The surface this antibody Fv covers on its target, a DUF3303 domain-containing protein from Actinomycetes, is made of a loop running into a strand, together with a neighbouring stretch where another strand leads through a loop into a helix. It offers acidic side chains, accessible backbone and a small hydrophobic patch. All structures and binding outcomes here are computational predictions, not measurements.

Target sequence: MKYVISWLAKPSLGEAEIARSLQVFGKWTPSETVTFEQFLGRADARGGFAVVTTDDVNAVVRDMAIFGTWFDMDVVPVVEVGDLAAISGEALAFIASVG

Starting Fv: VH: QVQLVQSGAEVKKPGASVKVSCKASGYTFTKHEIHWVRQAPGQGLEWMGRIIIVMDYIKYAPRLQDRVTMTRDTSTSTVYMELSSLRSEDTAVYYCARYQVTSENTDYSFAYWGQGTTVTVSS VL: DVVMTQSPLSLPVTLGQPASISCKSSQSVLSSSGINYLNWFQQRPGQSPRRLIYKASNRASGVPDRFSGSGSGTDFTLKISRVEAEDVGVYYCMQSLYSPRTFGQGTRLEIK

Modelled complex:
């Protein structure tokens, strides 16, 4: 499954909390079962984005639990836009068939 | 078509360094990991480390971590492995391999291998 | 490091007969999500390794159906239902759950 992960620093973070989060990130090891396709920082330095693929969602959950102390974490399962368009067409055809 | 093409064979003296290249093609280079595996003559396979291309994050096998360096050049879609302070036991074939994980094929395995680079360390 | 132990290390087989290779890991390679991160590779003489099986039992694309994998946790088996001449080579198991990734010692399959 492919996921888009985003994180945004909580509004309440002060300098000490930010410094601590950087120490934790410096020791953090990416999971052996998660592949990163994109890993991007926000230009405003308030957070970032990752695009990952894994069959081991618990590895993603573990990372969310670690960094959720400092960040509001979002994890969204995603599909290719072309697949979504095809699915939407099938759904519309079913809706139209209900008579 | 996914291809991994490695640099040619090398002969080195003990104490020297070797740098092996692995040029990738046929896929989006930054979306996958490259791992390095070596095989001494008549021996089994030994994992040397991996690079997560998009993160420039590298994990080395603990046994080699003091002597191995891995780098990547995204402009040429090439990964490099450099092994320093060479010893005779470093004589081996060195392989790069692409770790396969996609939304359709989450294999957690090496589906694509380079052709191998023979490195001979002799006095 | 997770130690992967293969048996036998040498496997002479009569053409057309079945072959079976065992792989044991020193700790479980079954993840909390229920996936066995166990792989099998074939290395024919003078060639790069070729993927046969991933996730313990899934046959890779282009691999003949006479190859099958089974097992879970710490005990795994590769079976060849009818050995053919092109099956000569060395077979390796590998775990991909833990760092460093580790291989078995290899099993040399020969036609007797």
């Amino acid at each position: 499954m492919k996921y888009v992960i985003s994180w945004l620093a909580k509004p309440s973070l002060g300098e000490a909390e930010i410094a601590r989060s950087l120490q934790v990130f410096g020791k953090w090891t990416p999971s052996e079962t998660v592949t990163f396709e994109q890993f991007l920082g926000r230009a405003d330095a308030r957070g970032g984005f990752a695009v990952v693929t894994t069959d081991d969602v618990n590895a993603v959950v573990r990372d969310m639990a670690i960094f959720g102390t400092w960040f509001d974490m979002d994890v969204v399962p995603v599909v290719e836009v072309g697949d979504l368009a095809a699915i939407s067409g099938e759904a519309l055809a079913f809706i139209a068939s209900v008579g | 078509q996914v291809q991994l093409v490695q640099s040619g064979a090398e002969v080195k003296k003990p104490g020297a360094s070797v740098k092996v290249s692995c040029k990738a093609s046929g896929y989006t280079f930054t979306k996958h990991e490259i791992h390095w595996v070596r095989q001494a003559p008549g021996q089994g396979l030994e994992w040397m480390g991996r690079i997560i291309i998009v993160m420039d994050y590298i994990k080395y096998a603990p046994r080699l971590q003091d002597r191995v360096t891995m780098t990547r050049d995204t402009s040429t879609s090439t990964v490099y492995m450099e092994l320093s302070s060479l010893r005779s036991e470093d004589t081996a074939v060195y392989y790069c391999a692409r770790y396969q994980v996609t939304s359709e094929n989450t294999d957690y395995s090496f589906a694509y291998w380079g052709q191998g680079t023979t490195v001979t360390v002799s006095s | 490091d997770v130690v992967m132990t293969q048996s036998p290390l040498s496997l002479p087989v009569t053409l057309g007969q079945p072959a079976s290779i065992s792989c044991k890991s020193s700790q479980s390679v079954l993840s909390s999500s229920g996936i066995n991160y166990l792989n099998w590779f074939q290395q024919r003489p003078g060639q790069s390794p070729r993927r046969l099986i991933y996730k313990a039992s899934n046959r890779a694309s282009g691999v003949p159906d006479r190859f099958s994998g089974s097992g879970s946790g710490t005990d795994f088996t590769l079976k060849i239902s009818r050995v053919e001449a092109e099956d000569v080579g060395v077979y390796y198991c590998m775990q991909s759950l833990y760092s460093p990734r580790t291989f078995g010692q290899g099993t040399r399959l020969e036609i007797k």

Numbering is sequential along each chain, and antibody residues are marked heavy or light. At the start, heavy CDR2 covers the patch around target Trp28, Pro30, Phe36 and Phe39. Heavy Arg50 and light Arg101 form salt bridges with target Glu32, and light Lys55 pairs with target Asp55. Each mutant is built on the best design so far, called the template, and its computed binding is compared with that design's.

What does heavy Tyr57→Asp / heavy Ser103→Gly / light Leu97→His do? It is expected to reduce affinity greatly, and the template stays. Heavy Tyr57 rests against target Thr29 and Pro30, while the other two residues only graze the target. The mutant cannot be placed reliably. Trading an aromatic ring for a negative charge near an acidic surface is a plausible cost, but the substitutions cannot be judged separately.

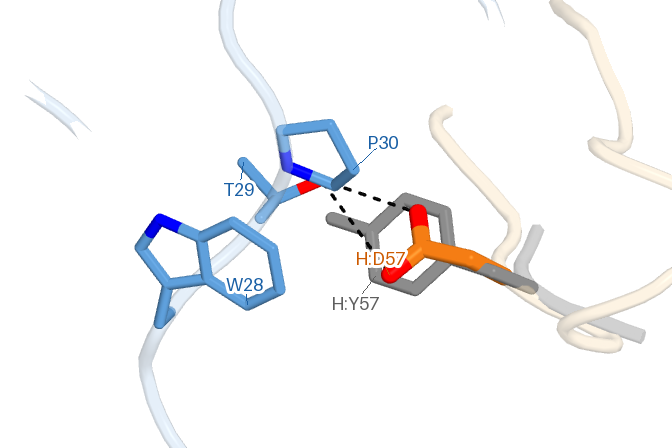
Heavy Tyr57→Asp beside target Trp28, Thr29 and Pro30, with the old side chain gray, the new one orange and target residues blue. The close-ups each come from a single predicted structure, whose polar contacts are dashed; the discussion ignores those that don't recur across predictions.

How does heavy Val54→Leu fare? It is predicted to bind more weakly and is dropped. The valine lies against target Phe36, Glu37 and Gln38 on the strand. No dependable pose emerges with leucine, so it is only an inference that the longer side chain fits this spot poorly.

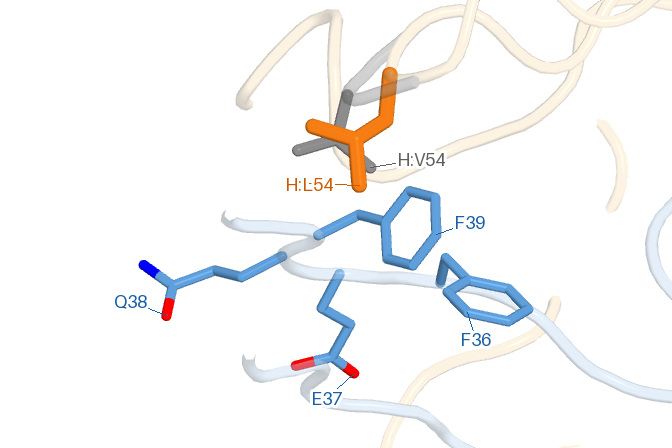
Heavy Val54→Leu beside target Phe36, Glu37, Gln38 and Phe39.

What follows from heavy Arg50→Ile? It is predicted to be harmless but no help, so the template is unchanged. Isoleucine gives up this CDR2 arginine's salt bridge to target Glu32 and its hydrogen bond to the backbone of target Pro30. Heavy Tyr108 also loses hold of target Asp55. The arginine appears dispensable, perhaps because light Arg101 also pairs with that glutamate.

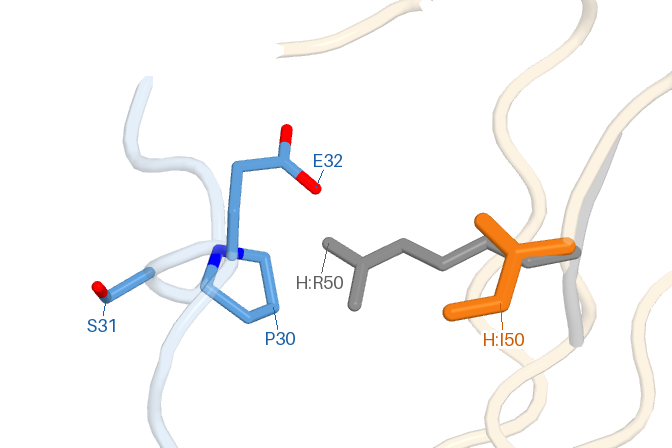
Heavy Arg50→Ile beside target Pro30, Ser31 and Glu32.

What about heavy Val54→Ser / heavy Ser103→Val / light Ser32→Arg / light Ile35→Val? This mutant is predicted to bind far more weakly and is set aside. In the template, heavy Val54 covers the target strand, light Ser32 hydrogen-bonds to target Asn58, and light Ile35 leans on target Asp55. Shrinking the hydrophobic residues while enlarging the serines may spoil the fit, though the new contacts are unresolved.

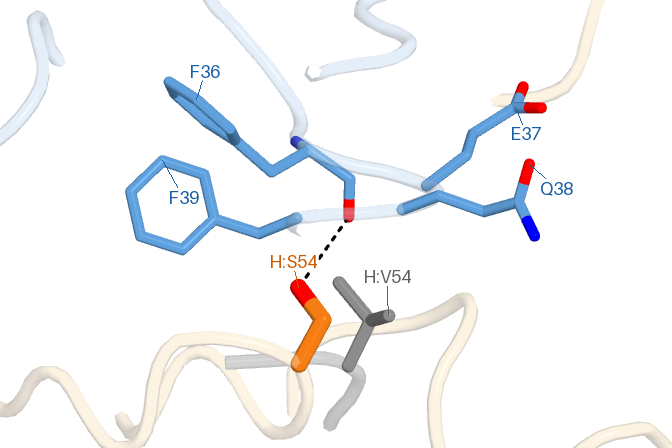
Heavy Val54→Ser beside target Phe36, Glu37, Gln38 and Phe39.

What happens with heavy Ile52→Arg? It is expected to enhance affinity, and this mutant becomes the template. The CDR2 isoleucine simply sits against target Pro30. Arginine keeps that contact and adds hydrogen bonds to the backbone of target Pro30, Ser31 and Val34. Its long side chain, tipped with hydrogen-bond donors, probably suits the loop's free carbonyls. The predicted gain comes even though heavy Tyr108 loses its contacts with target Thr33 and Thr54.

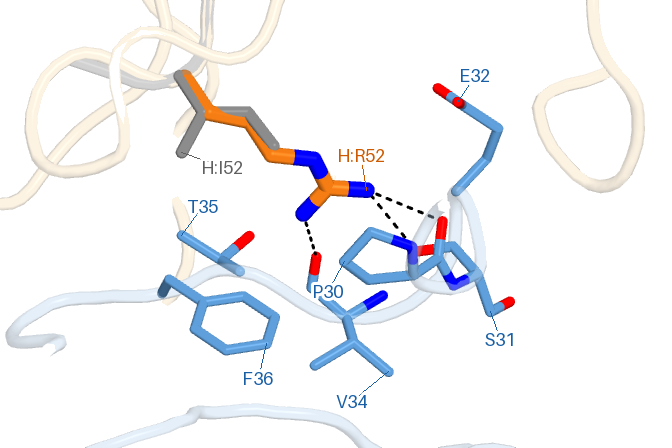
Heavy Ile52→Arg beside target Pro30, Ser31, Glu32 and Val34.

How does heavy Arg50→Ala / heavy Arg52→Ala / heavy Tyr57→Val / light Leu97→Asp compare? It is predicted to be very harmful and is not kept. The alanines cannot supply heavy Arg50's salt bridge or heavy Arg52's backbone bonds, and valine lacks the ring that covers target Trp28 and Pro30. The new aspartate may also repel target Glu32. With no credible pose, any of these could contribute.

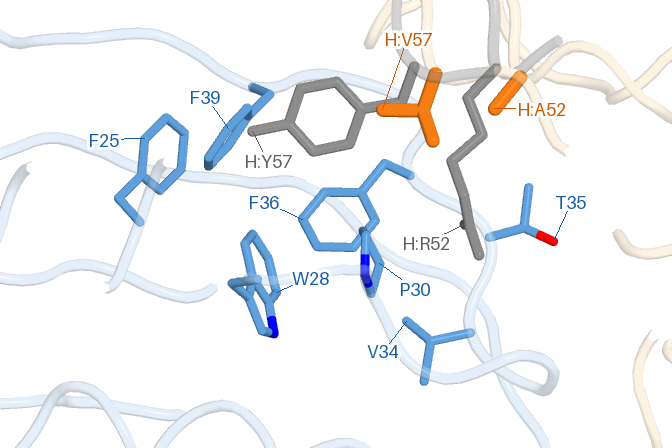
Heavy Arg52→Ala / heavy Tyr57→Val beside target Trp28, Pro30, Val34 and Phe36.

What is the effect of heavy Arg52→Ile / heavy Met55→Thr / heavy Thr106→Asn / light Ser99→His? It is expected to reduce affinity sharply, so the template stands. Besides removing the arginine's hydrogen bonds, it shortens heavy Met55, which reaches target Trp28, Pro30, Phe36 and Phe39, and enlarges light Ser99 beside target Glu32. Its placement is uncertain, but a loosened CDR2 grip is a reasonable guess.

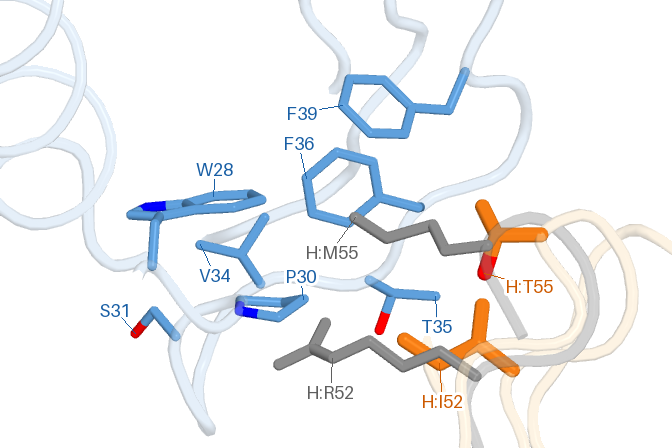
Heavy Arg52→Ile / heavy Met55→Thr beside target Trp28, Pro30, Phe36 and Phe39.

What does heavy Thr102→Ser do? It is predicted to bind much more weakly and is not adopted. This CDR3 threonine has no consistent contact with the target, and the mutant yields no trustworthy pose. The contacts do not explain the result.

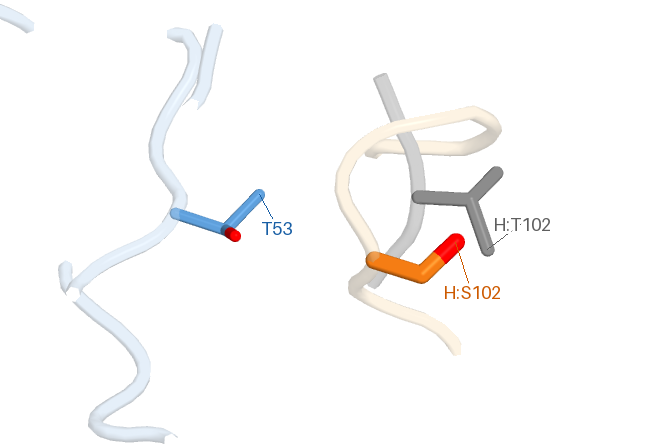
Heavy Thr102→Ser beside target Thr53.

How does heavy Arg50→Leu / light Ser32→Arg / light Lys55→Ala fare? It is predicted to be very harmful and is discarded. The original side chains form salt bridges to target Glu32 and Asp55 and a hydrogen bond to target Asn58, and their replacements cannot be located with confidence. Since isoleucine is tolerated at heavy 50 in the starting design, suspicion leans toward the light-chain substitutions, though neither is isolated.

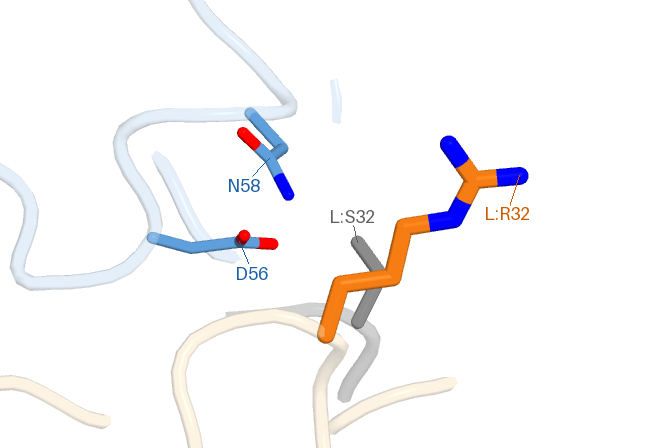
Light Ser32→Arg, with the mutant laid onto the earlier design's pose, beside target Asp56 and Asn58.

What comes of heavy Glu33→Asn? It is predicted to bind more tightly and becomes the template. This CDR1 glutamate only brushes target Val34 and Thr35, and asparagine only brushes the latter, so direct contacts explain little. Removing a negative charge that faces an acidic target may be the benefit.

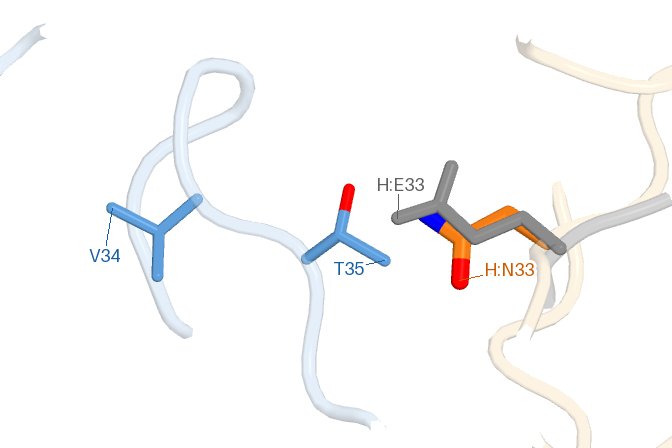
Heavy Glu33→Asn beside target Val34 and Thr35.

What about heavy Gln100→His / heavy Val101→Thr / heavy Asn105→Asp / heavy Thr106→Ser? This CDR3 set is expected to enhance affinity, and all of it is carried forward. Where glutamine has no lasting contact, heavy His100 lies against target Thr35 and Thr53 and hydrogen-bonds to target Glu37. Heavy Thr101 replaces valine's nonpolar contact with those threonines by hydrogen bonds to both, and also touches target Thr33. Neither heavy Asp105 nor heavy Ser106 engages the target, so heavy Thr106's contact with target Asp55 is lost. Better polar pairing with the strands is the likely explanation, but the credit belongs to the group.

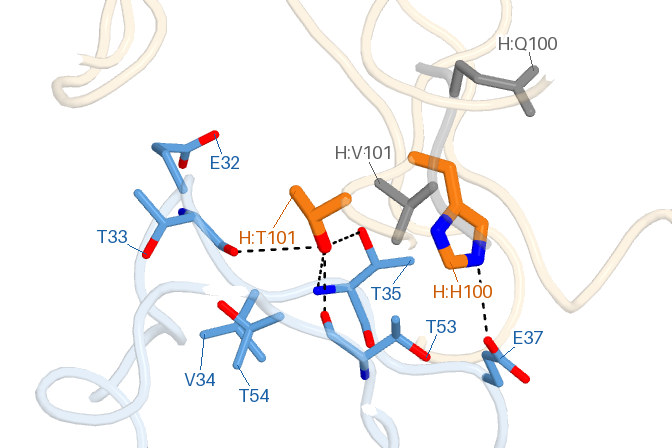
Heavy Val101→Thr / heavy Gln100→His beside target Thr33, Thr35, Glu37 and Thr53.

What happens with heavy Thr30→Leu / heavy Arg52→Ser / heavy Thr101→Ser / light Arg101→Phe? It is predicted to bind far more weakly, leaving the template in place. Heavy Thr30 is peripheral, but heavy Arg52 holds the target loop's backbone, heavy Thr101 bonds to the strands, and light Arg101 grips target Glu32. No reliable pose results, plausibly because several polar anchors change at once.

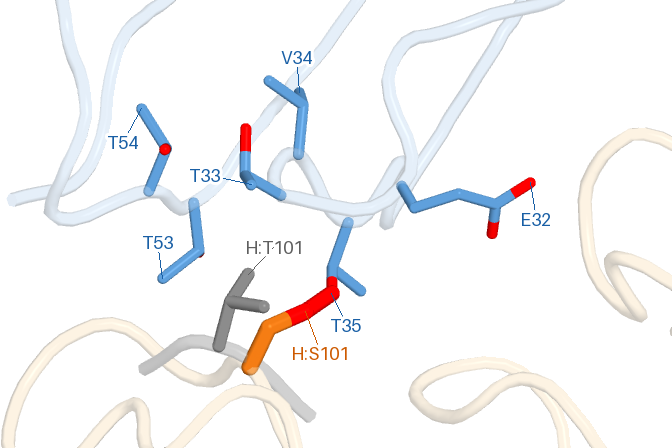
Heavy Thr101→Ser beside target Thr33, Thr35 and Thr53.

How does heavy Asn33→Leu / light Ser32→His / light Leu97→Phe compare? It is expected to reduce affinity greatly and is left behind. Light Ser32 hydrogen-bonds to target Asn58, while the other two residues make only glancing contact. Bulkier side chains might crowd the interface, but the mutant's geometry is too uncertain to tell.

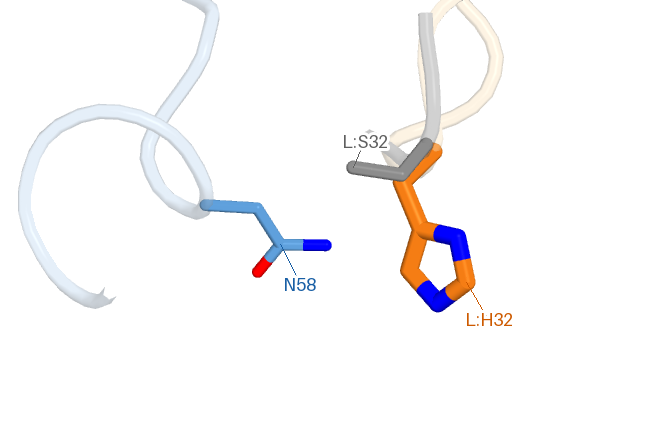
Light Ser32→His, with the mutant laid onto the earlier design's pose, beside target Asn58.

What follows from heavy Arg50→His / heavy Ile58→Thr / heavy Thr102→Ser? The combination is predicted to be helpful and becomes the template. Histidine only skims target Glu32, giving up the salt bridge. Heavy 58 has no stable target contact before or after, and heavy 102 still just grazes target Thr53. These contacts do not account for the gain. Heavy Thr102→Ser is predicted to be very harmful alone on an earlier template, so its effect seems to depend on the surrounding residues.

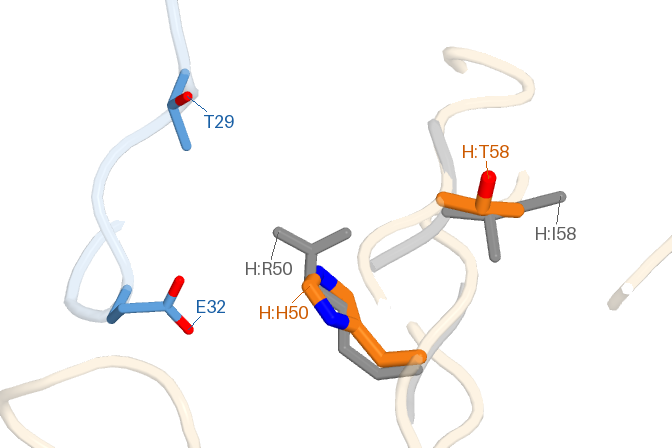
Heavy Arg50→His / heavy Ile58→Thr beside target Thr29 and Glu32.

What does heavy Val54→Thr do? It is predicted to leave affinity about the same, and valine is retained. Threonine meets target Phe36, Glu37 and Gln38 just as valine does. Taken with the leucine result, this suggests that a compact, beta-branched shape matters more here than being strictly nonpolar.

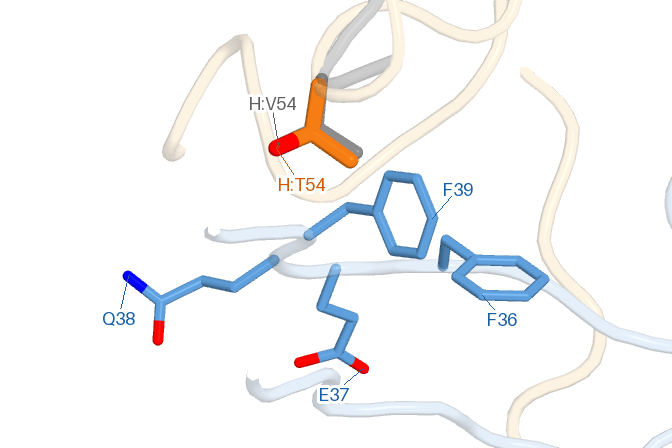
Heavy Val54→Thr beside target Phe36, Glu37, Gln38 and Phe39.

What is the effect of heavy Asn33→Glu / heavy His100→Gln / heavy Thr101→Val / heavy Ser102→Thr? Restoring these starting residues is predicted to be very harmful, and the template holds. Glutamine hydrogen-bonds to target Thr35 but lacks histidine's contacts with target Glu37 and Thr53. Valine keeps a bond from its own backbone to target Thr35 but has no hydroxyl for the others. This supports a role for the CDR3 polar network, although the returning negative charge may also count.

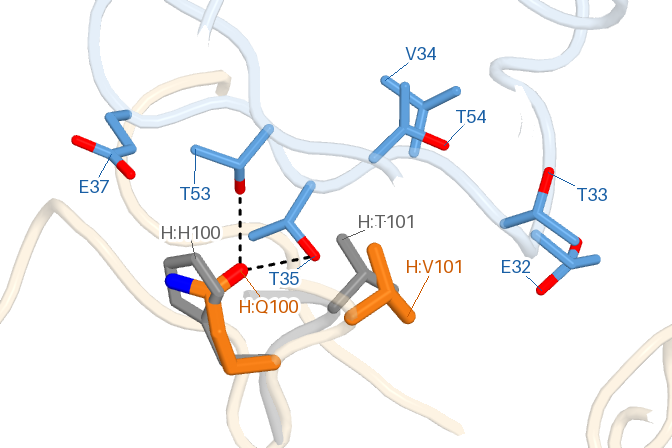
Heavy Thr101→Val / heavy His100→Gln beside target Thr33, Thr35, Glu37 and Thr53.

How does light Tyr37→Asn fare? It is predicted to be harmless, without a gain, so tyrosine stays. The CDR1 ring rests on target Thr33 and Asp56, whereas asparagine hardly reaches the former. That packing apparently contributes little.

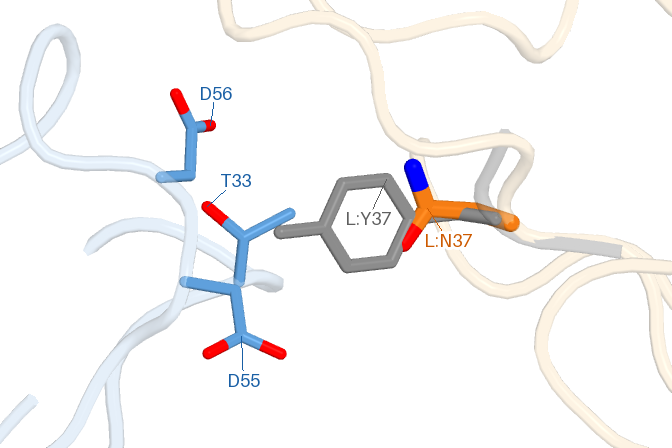
Light Tyr37→Asn beside target Thr33, Asp55 and Asp56.

The best design overall carries heavy Glu33→Asn / Arg50→His / Ile52→Arg / Ile58→Thr / Gln100→His / Val101→Thr / Thr102→Ser / Asn105→Asp / Thr106→Ser, with the light chain unchanged. It is predicted to bind far more tightly than the starting Fv, and its interface is modelled with confidence.

Final Fv: VH: QVQLVQSGAEVKKPGASVKVSCKASGYTFTKHNIHWVRQAPGQGLEWMGHIRIVMDYTKYAPRLQDRVTMTRDTSTSTVYMELSSLRSEDTAVYYCARYHTSSEDSDYSFAYWGQGTTVTVSS VL: DVVMTQSPLSLPVTLGQPASISCKSSQSVLSSSGINYLNWFQQRPGQSPRRLIYKASNRASGVPDRFSGSGSGTDFTLKISRVEAEDVGVYYCMQSLYSPRTFGQGTRLEIK

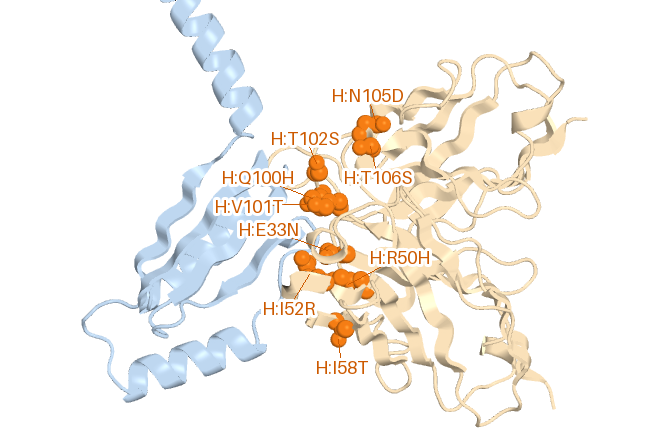
The whole final complex, with the target pale blue, the binder pale orange and side chains that differ from the start as orange spheres.

Against this target, the predictions favor hydrogen bonds to exposed backbone and polar strand residues. The clearest case is arginine at heavy 52, reaching target Pro30, Ser31 and Val34. Histidine at heavy 100 and threonine at heavy 101, supported only as part of a group, match target Thr35, Glu37 and Thr53. Heavy 33 does better with neutral asparagine than with glutamate, and heavy 54 suits a compact valine or threonine.

The favored design also keeps large hydrophobic side chains at heavy 55 and 57 around target Pro30, positive charges at light 101 and 55 facing target Glu32 and Asp55, and a small serine at light 32 beside target Asn58, though these positions are changed only in combinations. Heavy 50 and light 37 appear more forgiving. The predictions argue against lengthening heavy 54, stripping several polar anchors together, and assuming that a residue with little target contact, such as heavy 102, is free to change.